# Reading the binding surface of YvoA

A leucine stands out on the surface of YvoA, a bacterial HTH-type transcriptional repressor. In the starting complex, its backbone pairs with a strand of a 74-residue minibinder, while its side chain lies where that strand and the binder's second helix meet.

Target sequence: MFEAYHLDKSKGAAPLYHQLKQILKKEIEEGNFIKGSLFPCEKDLMNTFGVSRTTVRQALGDLSNLGYLRGERGIGTIVTFSKINERMQSVISFSEEMQRHGVIMSTSHCSIGSEAASKYIAQHLDVKEGERVFHLIRVRCADSVPLVYSDTYLPGGLDLPLNEATYNASLYDFLRKERDIVVASAQDTLEAMLADGQMAAFLKIPLYTAVFKRTRKGFDQDGRQVEFSVSCYPGEKYKYTIEL

Starting binder: GVYEITIPMPDHPLAREVARELRRVFGGDDDTVSVDDDDITMRVEFDDDDDFQFAVLANVILYVILRVELSARR

Folding the sequences together gives this model.
Amino acid sequence: MFEAYHLDKSKGAAPLYHQLKQILKKEIEEGNFIKGSLFPCEKDLMNTFGVSRTTVRQALGDLSNLGYLRGERGIGTIVTFSKINERMQSVISFSEEMQRHGVIMSTSHCSIGSEAASKYIAQHLDVKEGERVFHLIRVRCADSVPLVYSDTYLPGGLDLPLNEATYNASLYDFLRKERDIVVASAQDTLEAMLADGQMAAFLKIPLYTAVFKRTRKGFDQDGRQVEFSVSCYPGEKYKYTIEL
Amino acid sequence: GVYEITIPMPDHPLAREVARELRRVFGGDDDTVSVDDDDITMRVEFDDDDDFQFAVLANVILYVILRVELSARR
């Protein structure tokens, strides 16, 4: 496990804690310590590598800051690193980076109107049946490829402009900047289903293509409901390779 | 904002297996990915209604579900 490693204690070499950190990091990344298992204690590492407690504590502290280890009082040091989790975090971070620096978002369809709430909408938006509500339909695209169809209802009290161009960008950004409403939390249900004719037409996918349906209730900073929406995402538009 | 995503599954054994894989993939625990009956609940944070980020997340969730289902068919 560690017996093949030698620290360079000569002058001009990298600090011992850095050398130790790299050795331990490599062993964790290679799967020699599984996530959730107990990592060797400070004393074991001191004896194995012939280094001071201060050197060991610095290396372990650095690895904890990098998300490889976690100290747990009364138990010891627990391995928290997983190569798969690192790749998933990288996928999420990559999507954020692509949006900021490369992916061109656009809107291929947008309509907004005001209507009387049906019984169904009234129940799910927490308004009275017949109360005026806004109904916003959008198809958002990434690099001109349809990404999501959204069917959104909002309370009439939000006084939303009926100008469709207003909603070509982020709805939530508009609410925050122009209405002082922060969508602070949401309750989502995410279900796999097959595209019907309407979804197929808006998303430019074959009928019965797999889609994810998201049903959302969004709430503002005071806990008041400000959104009920149903969005559909094509399940086959983006492929990811996850190394397991 | 804080988003609570519920993913209904066909049965409790599948929900539990998918939840275990989601925790492994996301690095979460029983607090961030939980199971109640046939439902998986995930807690995530987004700055805005980021349609692209959500599409990516949804596709990863789908990938996990499909992998678990394929394994169960063997």

That leucine is the target's Leu190. The structures and binding effects described here all come from computation, and none is a laboratory measurement. Each variant adds script-chosen substitutions to the template, meaning the best binder so far, and is judged against it.

## The first strand and the middle of the second helix

Problem: What is the verdict on p.Ile5His with p.Phe54Gly?

Solution: Strongly detrimental to predicted binding. In the template, Ile5 on the first strand and Phe54 on the second helix both rest against target Leu190, and Phe54 also reaches target Arg214 and Tyr233. The variant cannot be placed reliably on the target. Histidine is more polar than isoleucine, and glycine removes the ring and tends to loosen helices, so the pair probably dismantles a hydrophobic cluster. The starting design remains the template.

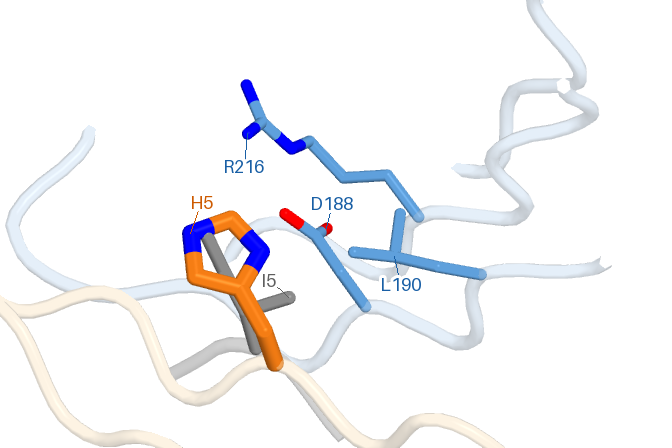
The p.Ile5His site, with the old side chain in gray, the new one in orange, and target Asp188, Leu190 and Arg216 in blue. The close-ups each come from a single predicted structure, whose polar contacts are dashed; the description keeps to bonds found in a majority of the models.

Problem: Does p.Ile7Ala with p.Leu62Ser damage binding to the target?

Solution: It does; predicted binding suffers. Strand position 7 only grazes target Leu190 with either side chain. On the helix, Ser62 still meets target Phe212 as leucine does, but nearby binder Ala58 loses that ring. Small side chains plausibly cover this greasy patch less well.

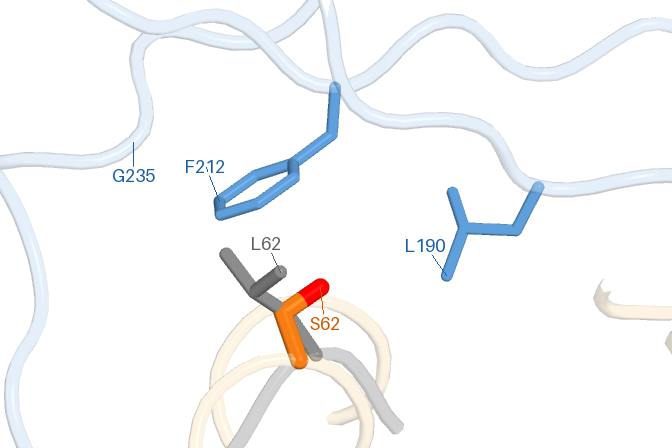
The p.Leu62Ser site beside target Leu190, Phe212 and Gly235.

Problem: Is binding preserved, improved, or reduced following p.Ile5Phe and p.Leu62Ala?

Solution: Sharply reduced, by prediction. The template sets Ile5 against target Asp188 and Leu190, and Leu62 against target Phe212, while the variant finds no dependable arrangement. A ring may crowd the strand, or alanine may leave a gap beside the helix, but the two effects cannot be separated.

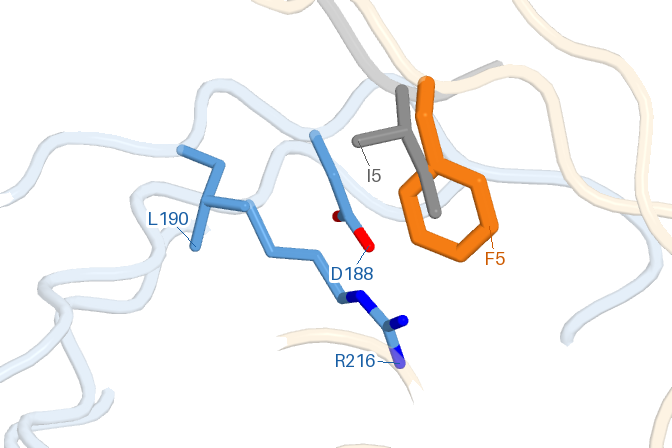
The p.Ile5Phe site with target Asp188, Leu190 and Arg216.

Problem: What is the verdict on p.Glu4Asn with p.Asn59Met?

Solution: Detrimental, as modelled. Binder position 4 keeps its backbone hydrogen bonds to target Ala186 and Asp188. Helix position 59 trades target Tyr240 for Phe212 and Tyr238. Elsewhere, binder Val25 and Ala55 gain contacts and Ile5 loses target Asp188. This mixed exchange does not clearly explain the decline.

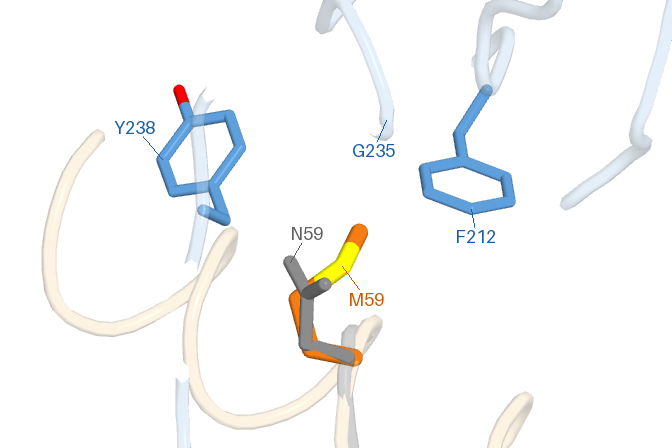
The p.Asn59Met site near target Phe212, Gly235 and Tyr238, with the old binder overlaid on the new pose.

Problem: Do p.Phe54Gln and p.Asn59Phe together damage binding?

Solution: They do; computed binding weakens. Gln54 hydrogen-bonds to target Arg214 and Arg216 but gives up the old ring's contacts with Leu190 and Tyr233. Binder Phe59 keeps target Tyr240 and adds Phe212. The binder also shifts, and its Val2 loses backbone pairing. The new polar bonds may be poor compensation for the lost packing and disturbed strand.

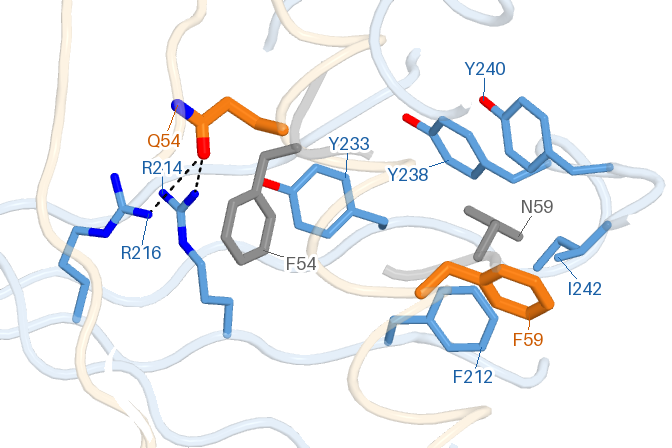
The p.Asn59Phe and p.Phe54Gln sites among target Phe212, Arg214, Arg216, Tyr233 and Tyr240.

Problem: Is binding preserved, improved, or reduced following p.Phe54Arg and p.Arg67Glu?

Solution: Greatly reduced in the prediction. No trustworthy pose emerges. Arginine would put a positive charge where the template's Phe54 lies against target Leu190 and Arg214, which looks unfavorable. Binder Arg67, farther along the helix, only brushes target Leu244, though reversing its charge could also matter.

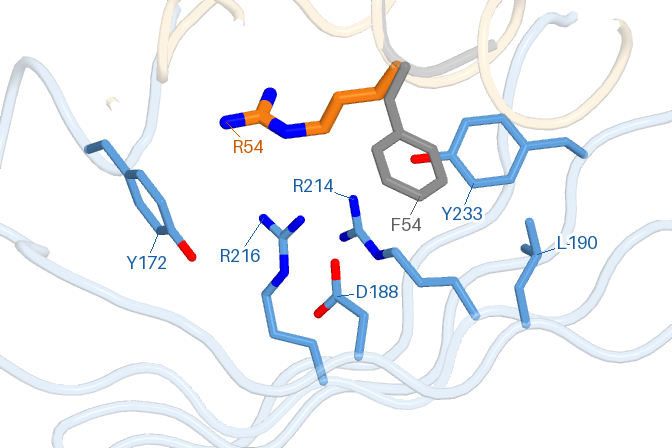
The p.Phe54Arg variant overlaid on the earlier pose, with target Leu190, Arg214, Arg216 and Tyr233.

## The first helix and the edges of the interface

Problem: What is the verdict on p.Phe26Tyr with p.Asp48Trp?

Solution: Detrimental to expected binding. In the first helix, position 26 keeps target Met88 and exchanges Ile92 for Ile84. In the loop before the second helix, position 48 gives up a salt bridge to target Arg176 and spreads over Tyr172, Val183, Ala186 and Arg216. Binder Val2 loses its backbone bonds in that same area, suggesting that the tryptophan competes with the strand for room.

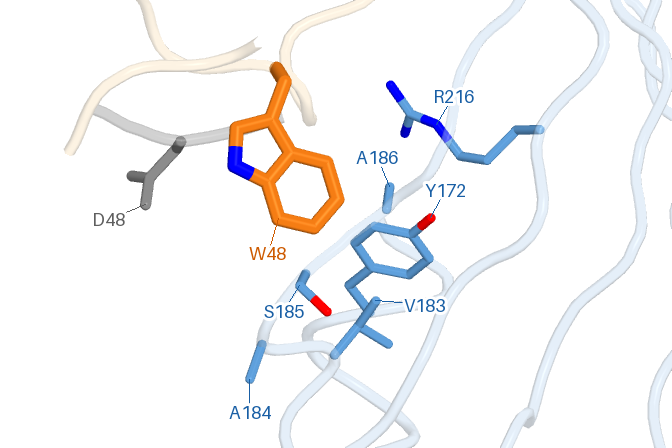
The p.Asp48Trp site by target Tyr172, Val183, Ala186 and Arg216, with the old binder overlaid on the new pose.

Problem: Does p.Gly1Met with p.Phe52Leu damage binding?

Solution: It doesn't; predicted binding is about the same. Gly1 hardly reaches the target, whereas Met1 lies across target Tyr172, Val183, Ser185 and Ala186. Early in the second helix, Leu52 retains target Met98, Gln99 and Tyr238 but loses Ser95 and Leu147. Gains and losses may cancel, and the starting design stays as the template.

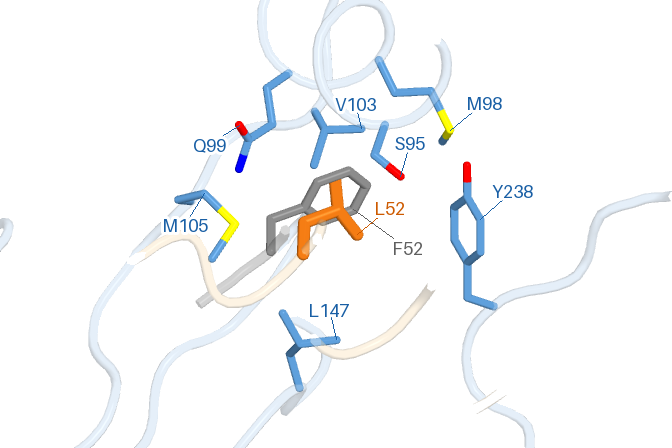
The p.Phe52Leu site among target Ser95, Met98, Gln99, Leu147 and Tyr238.

Problem: Is binding preserved, improved, or reduced following p.Val25Leu and p.Ile61Tyr?

Solution: Heavily reduced, as computed. In the first helix, Val25 contacts target Met88 and bonds through its backbone to Asn85. Leu25 does neither and merely skims target Leu244. Binder position 61 stays at the fringe of target Leu190, while binder Val56 loses target Tyr240. The larger side chains may upset how the binder's helices sit together.

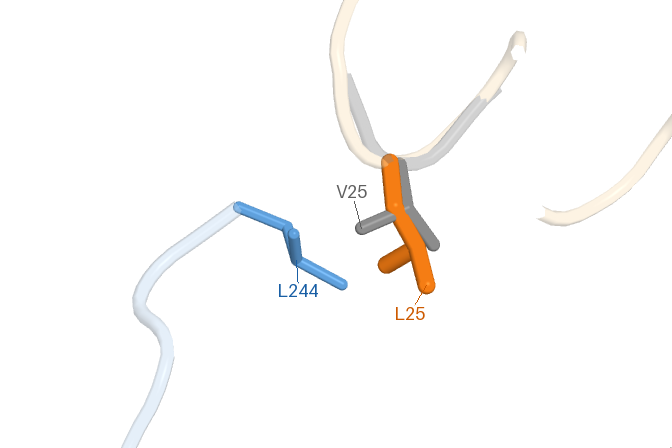
The p.Val25Leu site near target Leu244, with the old binder overlaid on the new pose.

Problem: What is the verdict on p.Val2Gln with p.Thr6Tyr?

Solution: Detrimental, by prediction. Both strand positions keep their backbone pairing, and Tyr6 adds contact with target Thr189. Binder Asp48 loses its salt bridge to target Arg176, but the contacts at the substituted sites offer no explanation.

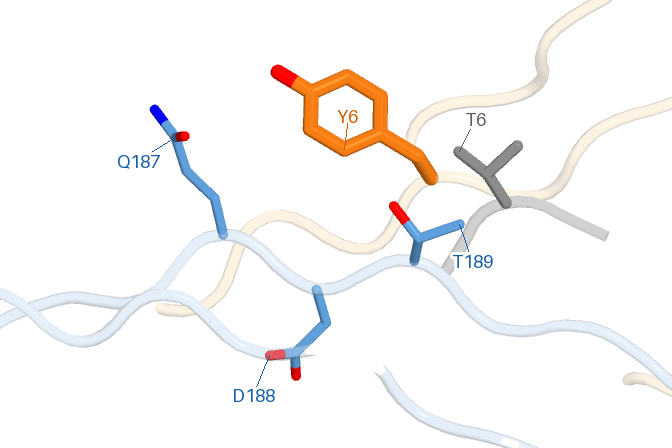
The p.Thr6Tyr site alongside target Gln187, Asp188 and Thr189.

## The target's helical flank and tail

Problem: Does p.Phe52Leu with p.Val56Arg damage binding?

Solution: It doesn't; predicted binding improves, and this variant becomes the template. On the second helix, Val56 rests on target Val91, Ser95 and Tyr240. Arg56 instead forms a salt bridge with target Glu96 and a hydrogen bond to the backbone of Ile92. Binder Leu52 keeps only target Leu147 and Tyr238, while binder Val25 gains target Arg87 and Val91. A long, positive side chain plausibly suits the acidic spot on this helix, although Arg56 is never tested without Leu52.

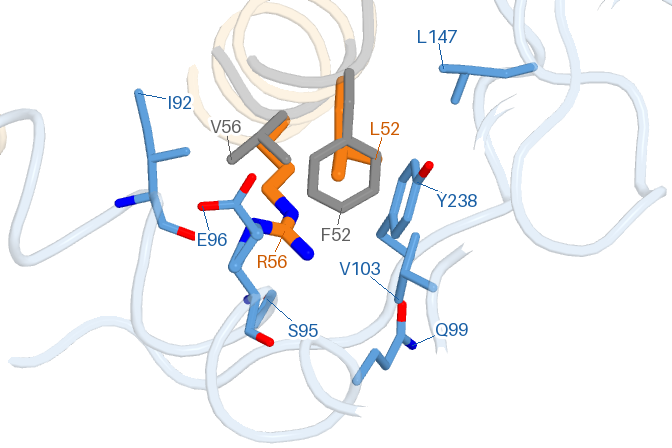
The p.Phe52Leu and p.Val56Arg sites with target Ile92, Glu96, Leu147 and Tyr238.

Problem: Is binding preserved, improved, or reduced following p.Glu21Arg and p.Asp38Asn?

Solution: Improved in the prediction, so both join the template. Neither original residue has a lasting target contact. Arg21, in the first helix, just reaches target Leu244, and loop residue Asn38 still has no steady partner. Binder Asn59 moves from target Tyr240 to a hydrogen bond with the backbone of Glu236. Direct contacts explain little here, though making a very acidic binder less negative may help.

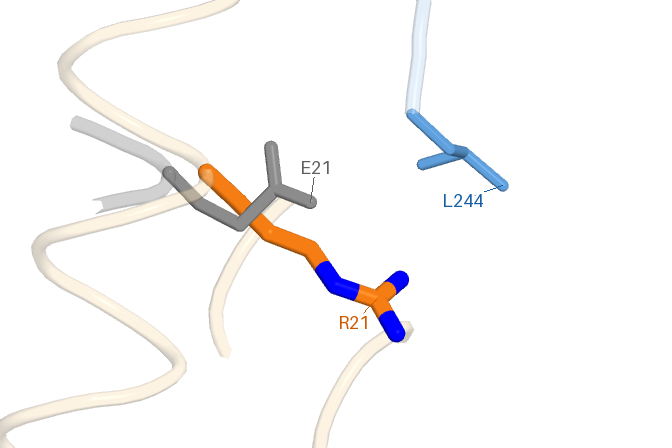
The p.Glu21Arg site near target Leu244.

## The binder's strands and the neighboring helix

Problem: What is the verdict on p.Phe46Glu with p.Leu62Gln?

Solution: Severely detrimental, as modelled. Phe46, on the third strand, lies against target Met88, whereas Glu46 only grazes target Arg216. Gln62 still meets target Phe212, but the binder shifts, parting its Ala58 from target Leu190 and its Asn59 from target Glu236. Polar groups are probably costly at these hydrophobic positions, and neither is kept.

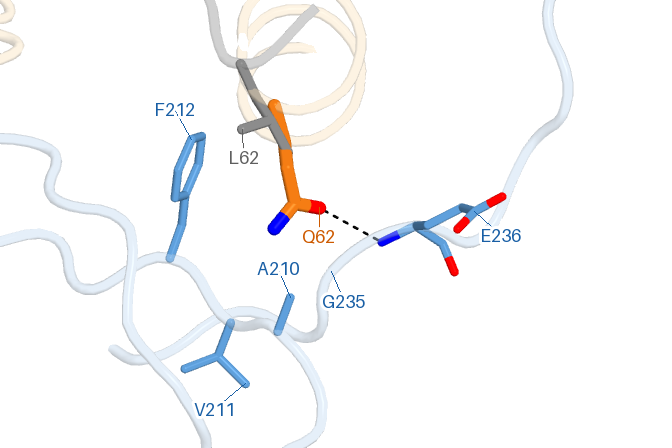
The p.Leu62Gln site beside target Phe212, Gly235 and Glu236.

Problem: Does p.Ile5Val with p.Leu57Phe damage binding?

Solution: It doesn't; computed binding is roughly stable. Val5 keeps target Asp188 but loses Leu190, and helix position 57 contacts target Met88 with either side chain. Both substitutions preserve hydrophobic character, which may be why they are tolerated. The template is unchanged.

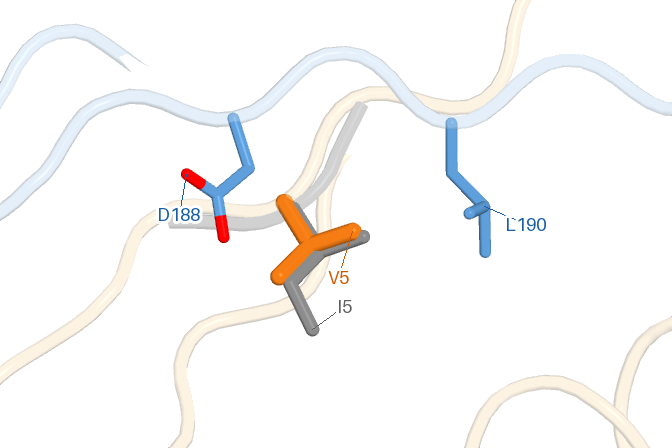
The p.Ile5Val site with target Asp188 and Leu190.

Problem: Is binding preserved, improved, or reduced following p.Gly1Met and p.Glu4Asn?

Solution: Improved, by prediction, and both are carried forward. Met1 covers target Tyr172, Val183, Ser185 and Ala186, a surface glycine scarcely reaches. Asn4 keeps the strand pairing, adds a hydrogen bond to the backbone of target Ala186 and contacts Gln187. The binder shifts, pairing its Phe26 backbone with target Met88 while losing the salt bridge to target Arg176. Earlier, Met1 appears in a neutral variant and Asn4 in a weaker one, so their value seems to depend on the accompanying substitutions.

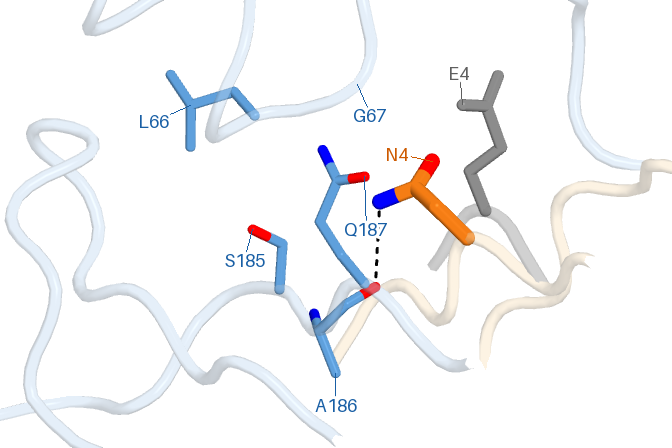
The p.Glu4Asn site by target Ser185, Ala186 and Gln187, with the old binder overlaid on the new pose.

## The whole interface

The best design combines p.Gly1Met, p.Glu4Asn, p.Glu21Arg, p.Asp38Asn, p.Phe52Leu and p.Val56Arg. Its interface is modelled with confidence, and it is predicted to bind far better than the starting design.

Final binder: MVYNITIPMPDHPLAREVARRLRRVFGGDDDTVSVDDNDITMRVEFDDDDDLQFARLANVILYVILRVELSARR

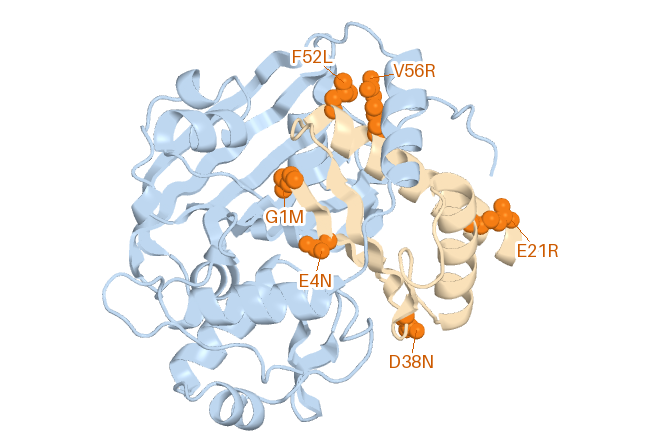
The final complex, with the target in pale blue, the binder in pale orange and side chains that differ from the start as orange spheres.

The predictions favor a binder strand whose positions 2, 4 and 6 pair with the target backbone from Ala184 to Leu190. Beside it, they favor a hydrophobic cluster: isoleucine or valine at binder position 5, Phe54 against target Leu190 and Tyr233, and Leu62 against target Phe212. Binder Phe26 and Phe46 cover a second patch around target Ile92.

At the rim, the favored substitutions come in pairs. These are Met1 with Asn4 at the strand's tip, Leu52 with an Arg56 that reaches target Glu96, and Arg21 with Asn38 in place of acidic residues.

Because every variant changes two positions, the warnings are inferences too. The predictions argue against tiny or polar residues at binder positions 54 and 62, rings at position 5, and added bulk that displaces the paired strand or the first helix, even when that bulk makes new contacts of its own.